Shaping a nanobody against a nucleotidyltransferase

The target is a nucleotidyltransferase from Adonisia turfae, or possibly one domain of it.

Target sequence: MGTAQSLSNTSEKKILTHKAVAASIQENLQSIQSFDVKSLELFGSVARNEATESSDLDFLVDFNSPATFDRYMDLKFFLENLFKCPIDLVTKRSLKPALQATVLKEAIRVA

Starting nanobody, numbered sequentially rather than by an antibody scheme: EVQLVESGGGLVQAGGSLRLSCVASGITLGKNQAAWYRQPPGNERDWVATIFKRYTAYADSVKGRFTVSRDNAKNTLYLQMNSLEPEDTATYYCWDGDSDIWGQGTLVTVSS

Predicted complex (target, then binder):
């Protein structure tokens, strides 16, 4: 069996899928839980598999205790670094209950 | 200057319809959240409806009768109000959740 050396060009992942996002979150679950996260749901275009390369990632978060500005921002920066795209991080408690229910019907729990 | 300007209020008989508009200038209205509130005479301001991205939600008292929507090209939030009742009489306010800016309101009077 002969050996051949091939040159490979770097391939970019172009569009995030909700499956890829969920897998990455699971690989980093310990870090995410260190921010006191009770739940994390993916919503928006990525959750619907309608994302483009320019799409934000939309997450709905609930913390075990009332969120501080620092904890919220630390999680947001962690996710931006993990996914290399803008993150729209929304706390569940900032939404009216009826609106929260509507968003959660289409959301995917990722943590 | 950042402004939200509501219009479309007026006097209408019970069972009638009105469409309120809220035009924003100086900001992009409701990138994340925008809402309608109302203040009945002598009462506190009550939530009516919210639009958040593609999602909408309504106060129980207006479900099925009111519809919130927006036109991004016109930077305008709408409230379609059908089957109006005298209890809907209020000053209606537009709110932009991203900037926490309110309009000055438009009066809706529903007569029996």
């Amino acid at each position: 069996m002969g050996t051949a050396q091939s040159l490979s060009n770097t391939s970019e992942k172009k569009i995030l899928t909700h499956k890829a996002v969920a897998a990455s979150i699971q690989e980093n679950l310990q870090s995410i839980q260190s921010f006191d996260v009770k739940s994390l749901e993916l919503f928006g275009s990525v959750a619907r598999n309608e994302a483009t390369e320019s799409s934000d990632l939309d997450f709905l978060v609930d913390f075990n205790s009332p969120a501080t500005f620092d904890r919220y921002m630390d999680l947001k920066f962690f996710l931006e670094n993990l996914f290399k795209c803008p993150i729209d991080l929304v706390t569940k408690r900032s939404l009216k209950p009826a609106l929260q229910a509507t968003v959660l019907k289409e959301a995917i729990r990722v943590a | 200057e950042v402004q939200l300007v509501e219009s479309g209020g007026g006097l209408v008989q019970a069972g009638g319809s009105l469409r309120l508009s809220c035009v924003a200038s100086g900001i992009t209205l409701g990138k994340n959240q925008a809402a309608w509130y109302r203040q009945p005479p002598g009462n506190e301001r009550d939530w009516v409806a919210t639009i958040f991205k593609r999602y909408t939600a309504y106060a129980d008292s207006v479900k099925g009768r009111f519809t919130v929507s927006r036109d991004n090209a016109k930077n305008t939030l709408y409230l379609q109000m059908n089957s109006l009742e005298p209890e809907d009489t209020a000053t209606y306010y537009c709110w932009d959740g991203d900037s926490d800016i309110w309009g000055q309101g438009t009066l809706v009077t529903v007569s029996s």

All structures and outcomes are computed, not measured, and reflect how a structure prediction model judges each variant's interface.

Round 1 puts isoleucine in place of the binder's Gln33, a CDR1 residue that grazes the target's Ser94, Leu95 and Leu99. The variant ranks lower, so the starting design remains the template, the design on which changes are made. The model cannot place the variant reliably, but a branched, nonpolar side chain may be a poor neighbor for the target backbone here.

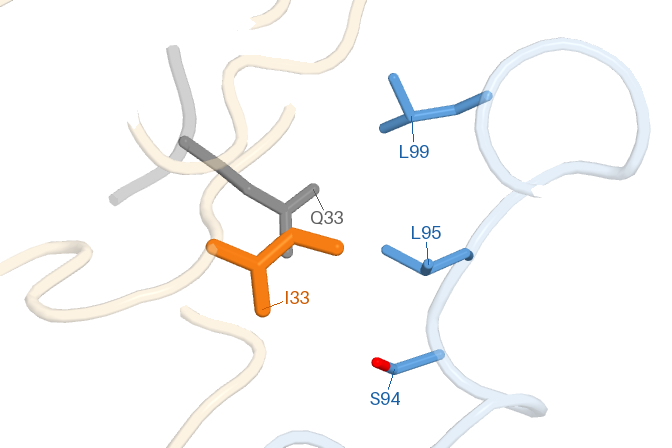
Isoleucine (orange) in place of Gln33 (gray), beside the target's Ser94, Leu95 and Leu99 (blue). These views use one predicted model apiece and draw its polar contacts as dashes; the text goes by what most predictions agree on, which may be fewer bonds.

Round 2 changes CDR2, with glutamine in place of Thr50 and lysine in place of Tyr55. The threonine brushes the target's Lys96 and Leu99, while the tyrosine rests against Phe43, Thr102, Val103 and Glu106 and hydrogen-bonds to that glutamate. The pair underperforms in silico and is dropped. No dependable complex emerges. Losing the broad aromatic contact is a plausible cause, though the glutamine may contribute.

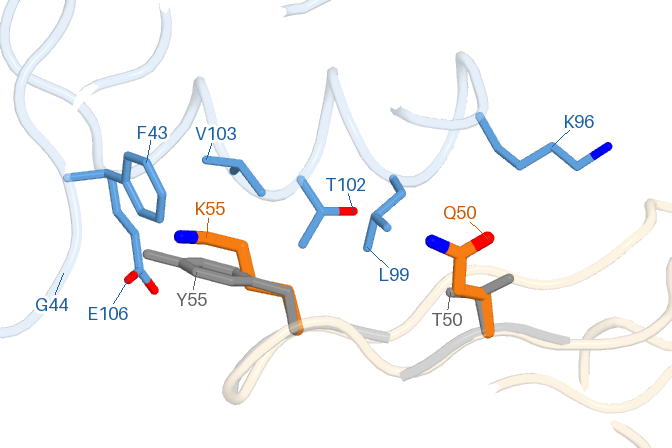
Glutamine in place of Thr50 and lysine in place of Tyr55, overlaid on the template's pose near target Phe43, Leu99 and Glu106.

Round 3 tries tyrosine in place of Phe52 and asparagine in place of Tyr55. Phe52, also in CDR2, sits in a hydrophobic patch of target Phe43, Val90, Leu95, Leu99 and Val103, part of which Tyr55 shares. By the model, this variant is less likely to bind, and the template stands. Its placement is uncertain, perhaps because both changes bring polar groups to a greasy surface.

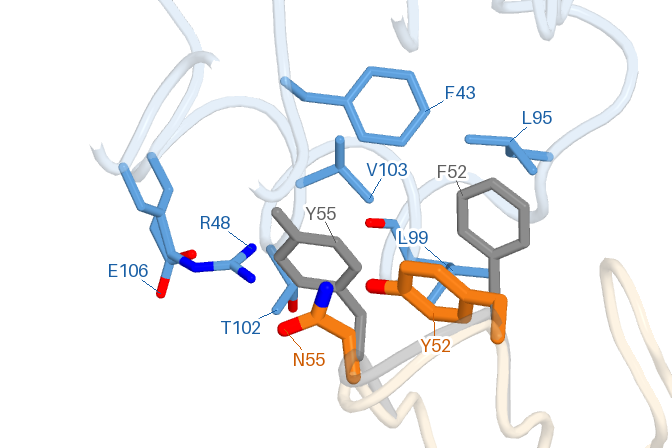
Tyrosine in place of Phe52 and asparagine in place of Tyr55, overlaid on the template's pose near target Phe43, Leu95 and Val103.

Round 4 puts glutamate in place of Gln33 and arginine in place of Lys53. This CDR2 lysine leans on target Phe43 and forms salt bridges with Asp58 and Asp88. The pair is predicted to be tolerated, ranking about the same, and is not adopted. Arginine keeps both salt bridges, as its positive charge would suggest, but loses the Phe43 contact. The glutamate only skims target Lys96 and Leu99.

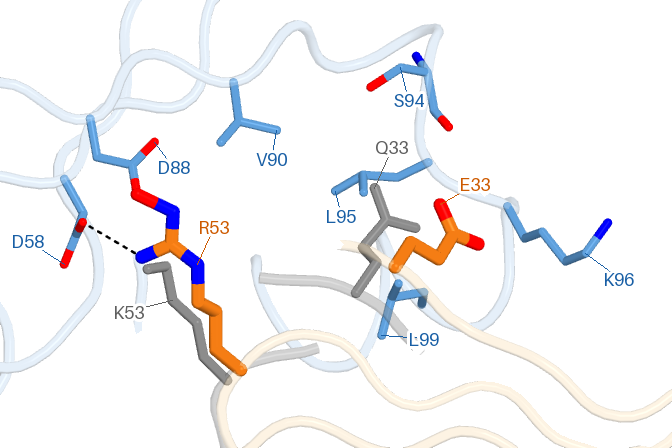
Glutamate in place of Gln33 and arginine in place of Lys53, with target Asp58, Asp88, Lys96 and Leu99.

Round 5 introduces leucine in place of Ala34, a CDR1 residue with no lasting target contact. The change is computed to be favorable and enters the template. Leucine makes no steady contact either, but its neighbors do more: binder Lys31 gains a salt bridge to target Asp56, and binder Gln33 meets target Leu99 and hydrogen-bonds to the Lys96 backbone. Binder Phe52 loses touch with target Val103. The larger side chain probably acts indirectly, by adjusting how CDR1 sits.

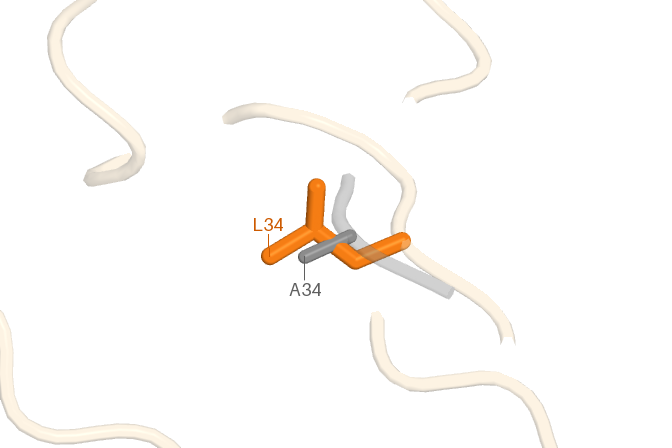
Leucine in place of Ala34, with no target residue near enough to draw.

Round 6 tests asparagine in place of Gln33 and glutamine in place of Lys53. Gln33 now hydrogen-bonds to the target backbone at Ser94 and Lys96 and lies against Leu95 and Leu99, while Lys53 still pairs with target Asp58 and Asp88. The variant ranks far lower and is discarded. The model finds no convincing arrangement, and shorter reach at 33, lost charge at 53 or both could be responsible.

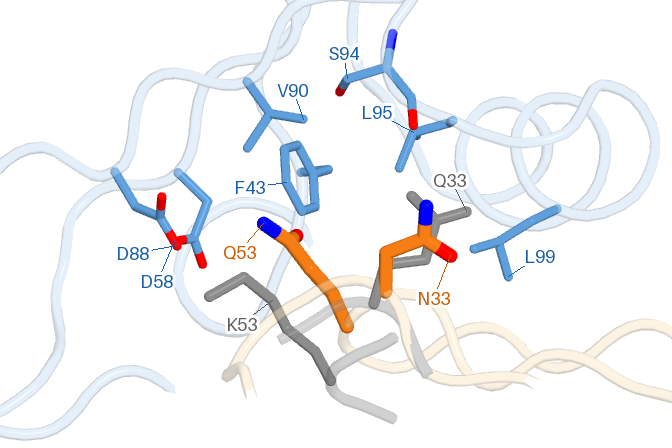
Asparagine in place of Gln33 and glutamine in place of Lys53, overlaid on the template's pose near target Asp58, Asp88 and Ser94.

Round 7 puts leucine in place of Phe52, on the target's hydrophobic patch, and glycine in place of Lys53, beside its aspartates. The combination is predicted to be severely damaging and is not kept. There are no trustworthy contacts to inspect. Glycine offers the aspartates no side chain and may loosen the loop, but its effect cannot be separated from the leucine's.

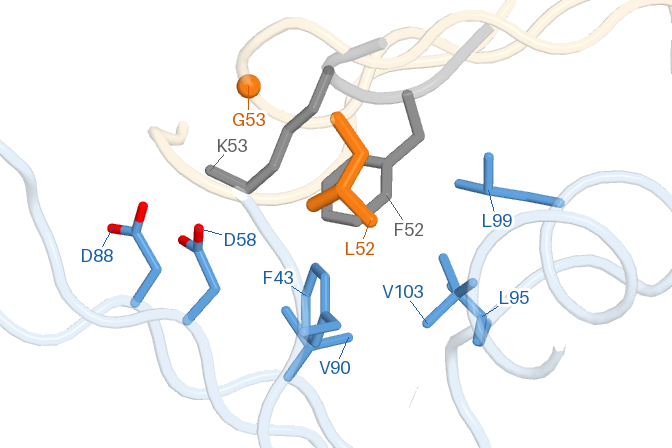
Leucine in place of Phe52 and glycine in place of Lys53, with target Phe43, Asp58, Asp88 and Leu95.

Round 8 makes a single change, asparagine in place of Gln33, the residue bonded to the target backbone at Ser94 and Lys96. By the model, the variant is far less likely to bind, so glutamine stays. No reliable complex forms. Asparagine carries the same amide on a chain one carbon shorter, which in this template may be too short to keep those bonds.

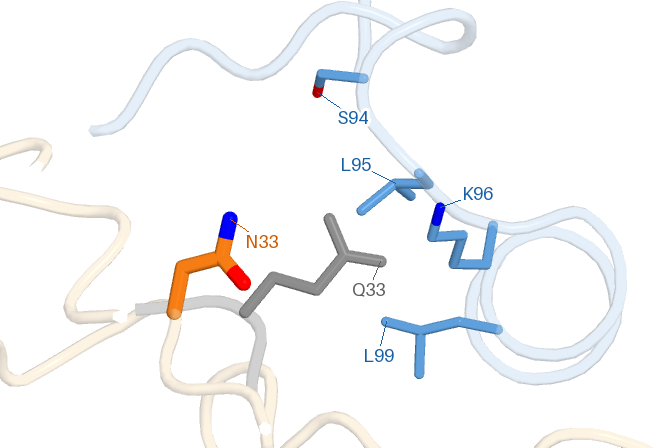
Asparagine in place of Gln33, with target Ser94, Leu95, Lys96 and Leu99.

Round 9 tries serine in place of Thr50, which now rests against target Leu99. The variant outperforms the template in silico and replaces it. Serine makes only glancing contact with target Lys96 and Leu99, so the contacts do not explain the gain. Removing threonine's methyl group may ease crowding.

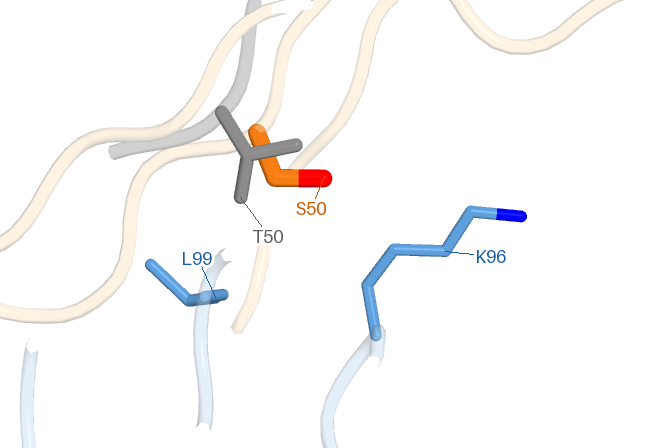
Serine in place of Thr50, with target Lys96 and Leu99.

Round 10 puts glutamine in place of Thr56, a CDR2 residue in faint contact with target Leu99 and Thr102. The change is computed to be neutral, and threonine stays. Gln56 hydrogen-bonds to target Thr102 through its own backbone, which may be why the side chain matters little.

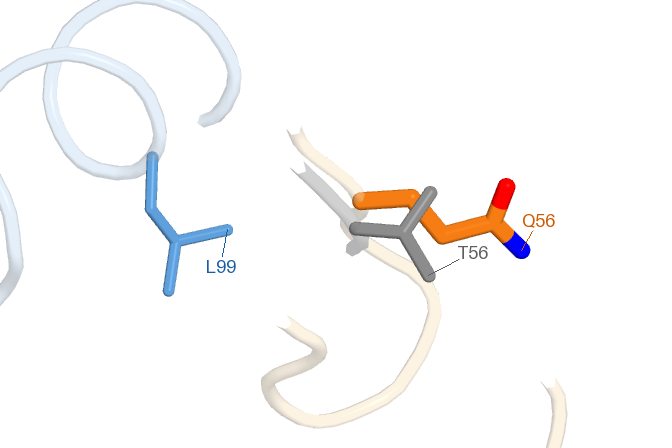
Glutamine in place of Thr56, with target Leu99.

Round 11 combines leucine in place of Phe52 with glutamine in place of Lys53. The phenylalanine covers target Phe43, Val90, Leu95 and Leu99, and the lysine bridges Asp58 and Asp88. The pair is predicted to be advantageous and is carried forward. Leu52 touches target Phe43 and Leu95, and Gln53 hydrogen-bonds to both aspartates. Binder Lys31 adds a salt bridge to target Asp58 and settles against Asp56 and Asp88, although binder Gln33 loses its bond to target Lys96. A neutral amide at 53 may let Lys31 take over the acidic cluster. Both changes appeared earlier in pairs that ranked far lower, so a pair's result is a poor verdict on either member.

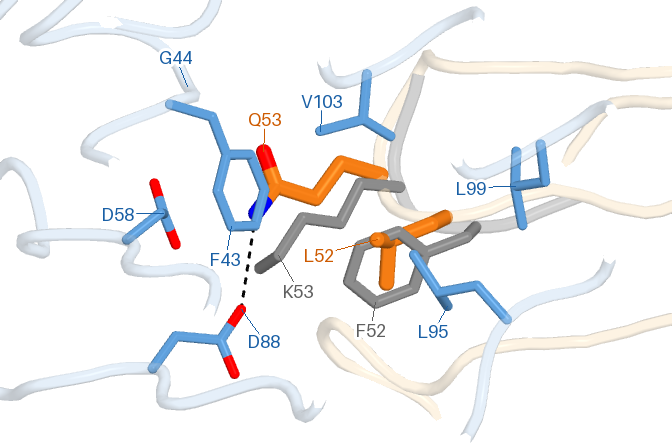
Leucine in place of Phe52 and glutamine in place of Lys53, with target Phe43, Asp58, Asp88 and Leu95.

Round 12 introduces tryptophan in place of Leu52, which contacts target Phe43 and Leu95. The change is computed to be strongly unfavorable, and leucine is retained. Tryptophan also reaches target Val90, Leu99 and Val103, while binder Gln33 regains its bond to target Lys96 and binder Arg54 pairs with target Glu106. However, binder Lys31 loses its salt bridges to target Asp56 and Asp58. The bulky ring seems to shift the binder away from the acidic cluster, a cost the added contacts do not repay.

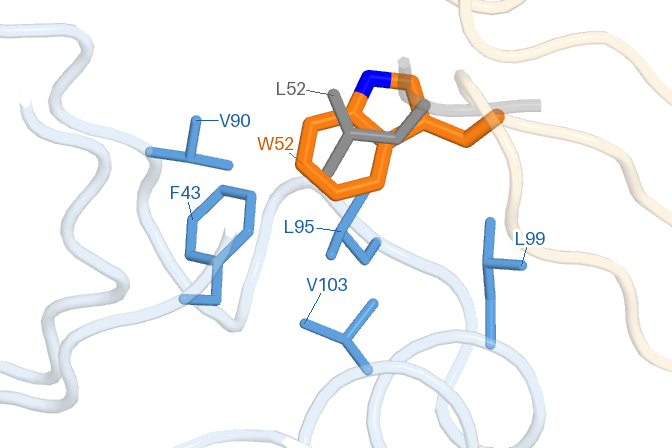
Tryptophan in place of Leu52, with target Phe43, Val90, Leu95, Leu99 and Val103.

Round 13 puts glutamine in place of Leu52, on the hydrophobic patch, and glutamate in place of Thr56, whose backbone now bonds to target Thr102. The variant underperforms badly in silico and is set aside. The model cannot settle on a complex. Burying an amide among nonpolar residues is a likely penalty, though the new charge may also matter.

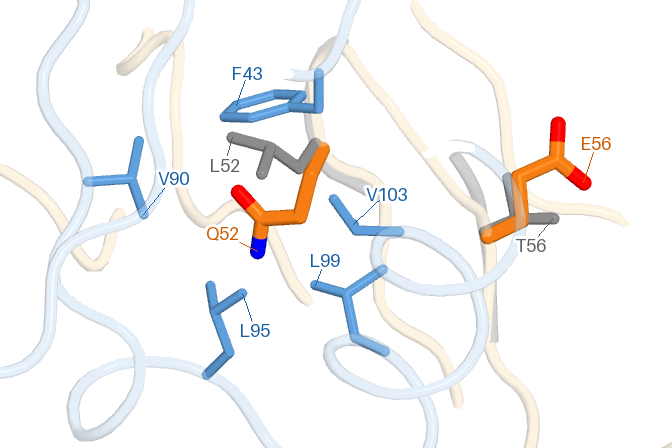
Glutamine in place of Leu52 and glutamate in place of Thr56, overlaid on the template's pose near target Phe43, Leu95 and Leu99.

Round 14 uses asparagine in place of both Ser50 and Tyr55. The serine grazes target Lys96 and Leu99. The tyrosine, besides its ring contacts, now hydrogen-bonds to target Arg48, Glu106 and the Gly44 backbone. The variant ranks far below the template, which is kept. Its position on the target is unresolved. Asparagine is probably too small to stand in for tyrosine, and it may also crowd position 50.

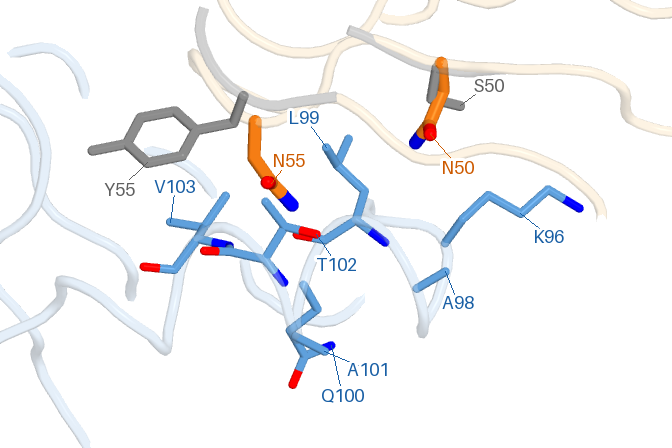
Asparagine in place of Ser50 and Tyr55, overlaid on the template's pose near target Lys96, Leu99, Thr102 and Val103.

Round 15 tests only lysine in place of Tyr55, whose ring lies among target Phe43, Gly44, Thr102, Val103 and Glu106. The change is predicted to be highly damaging, and tyrosine stays. No credible binding arrangement appears. Lysine could in principle pair with target Glu106, but charge apparently cannot replace a flat ring tipped with a hydrogen-bonding hydroxyl.

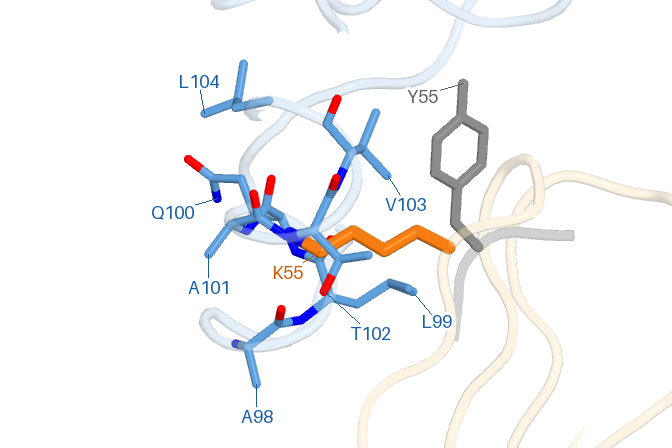
Lysine in place of Tyr55, overlaid on the template's pose near target Leu99, Thr102 and Val103.

Round 16 puts asparagine in place of Gln33 and arginine in place of Asp98. Gln33 bonds to the target's Ser94 backbone and touches Leu95 and Leu99, whereas Asp98, in the binder's CDR3, has no consistent contact. By the model, the variant is more likely to bind, and it becomes the template. Asn33 keeps the contacts with target Ser94 and Leu95, and Arg98 finds no steady partner. Binder Lys31 exchanges close packing against target Asp56 and Asp88 for a salt bridge to Asp88, and framework Tyr37 meets target Lys96. The contrast with round 8 may arise because this template no longer relies on a bond from position 33 to target Lys96, or because Arg98 helps indirectly.

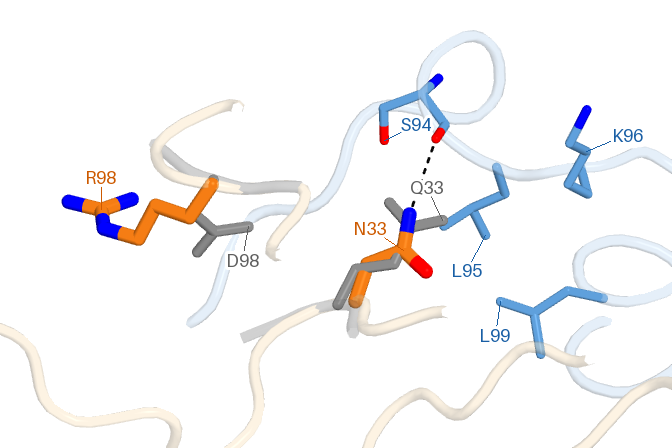
Asparagine in place of Gln33 and arginine in place of Asp98, with target Ser94, Leu95 and Lys96.

Round 17 tries glutamate in place of Asn33, which engages target Ser94 and Leu95, and threonine in place of Ser50, now resting on target Leu99. The pair is computed to be very unfavorable and is dropped. Glu33 touches target Leu95 and Leu99 but lacks the Ser94 bond, plausibly because a carboxylate cannot donate a hydrogen bond. Thr50 still meets target Leu99, while framework Trp47 loses contact with target Ala98.

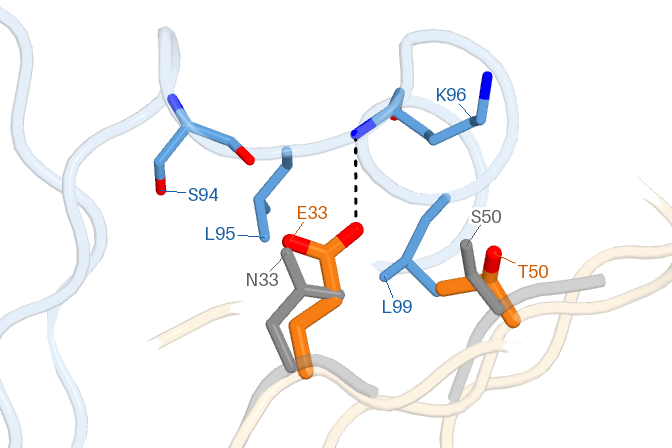
Glutamate in place of Asn33 and threonine in place of Ser50, with target Ser94, Leu95 and Leu99.

Round 18 puts glutamine in place of Asn33 and threonine in place of Ser50, restoring the starting residues beside target Ser94, Leu95 and Leu99. The variant ranks much lower, and the template holds. Gln33 bonds to the target backbone at both Ser94 and Lys96, yet binder Tyr37 parts from target Lys96 and binder Trp47 from target Ala98. Together with rounds 9 and 17, this suggests that threonine's methyl group holds the framework away, although the glutamine may share the blame.

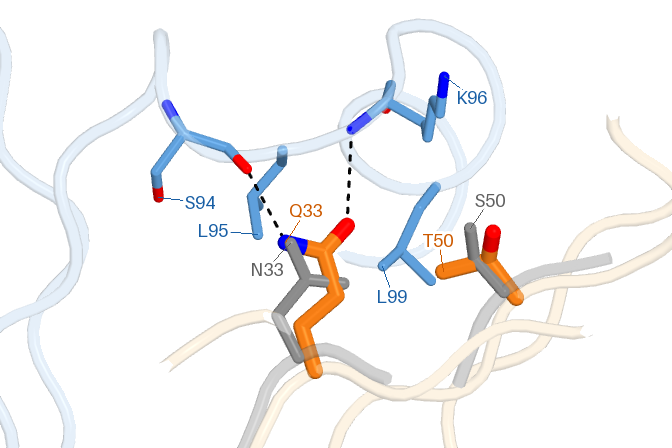
Glutamine in place of Asn33 and threonine in place of Ser50, with target Ser94, Lys96 and Leu99.

Round 19 introduces phenylalanine in place of Gln53 and histidine in place of Arg54. Gln53 hydrogen-bonds to target Asp58. Its CDR2 neighbor Arg54 forms salt bridges with target Glu50 and Glu106, despite lying against the target's like-charged Arg48. The variant underperforms by a wide margin in silico and is not adopted. Phe53 makes no lasting contact, and His54 only brushes target Arg48 and Glu106. Leaving those acidic groups without these partners probably explains the drop.

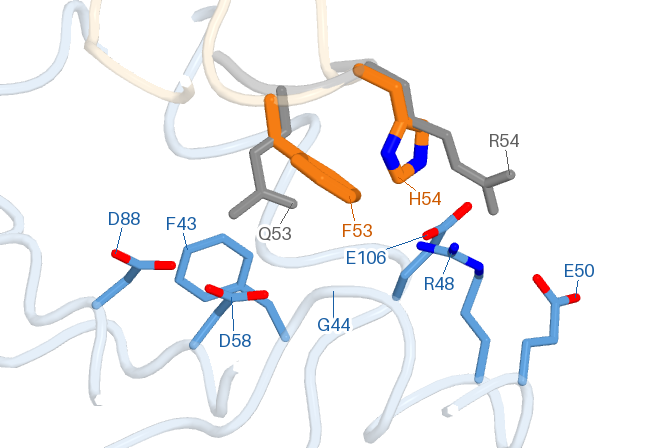
Phenylalanine in place of Gln53 and histidine in place of Arg54, with target Arg48, Glu50, Asp58 and Glu106.

The best design is the template from round 16, which carries Asn33, Leu34, Ser50, Leu52, Gln53 and Arg98. It ranks far higher than the start, and its interface is predicted with confidence.

Final sequence: EVQLVESGGGLVQAGGSLRLSCVASGITLGKNNLAWYRQPPGNERDWVASILQRYTAYADSVKGRFTVSRDNAKNTLYLQMNSLEPEDTATYYCWDGRSDIWGQGTLVTVSS

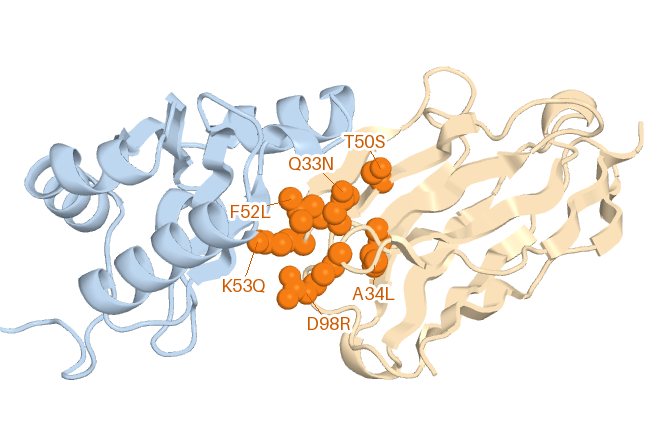
The final complex, with the target pale blue, the binder pale orange and the side chains that differ from the start as orange spheres.

Against this target, the predictions favor a binder that covers the hydrophobic patch and supplies partners for the acidic groups nearby. Position 52 suits a moderately sized nonpolar side chain, such as leucine, against target Phe43, Leu95 and Leu99. Position 55 favors tyrosine, with its ring contacts and its hydrogen bonds to target Gly44, Arg48 and Glu106. Positive side chains at 31 and 54 serve the target's aspartates and glutamates respectively, though neither position was changed alone, and position 53 does best with a polar group that reaches target Asp58.

The predictions also favor an amide at 33 for the target's Ser94 backbone, its best length depending on the rest of the binder, and leucine at 34 as indirect support. A small serine at 50 appears to let framework Tyr37 and Trp47 approach target Lys96 and Ala98. They disfavor tryptophan at 52, isoleucine at 33 and the loss of Tyr55. Less certainly, since the evidence comes from paired changes, they argue against polar groups at 52 and against side chains at 53 and 54 that leave the target's acidic residues unpartnered.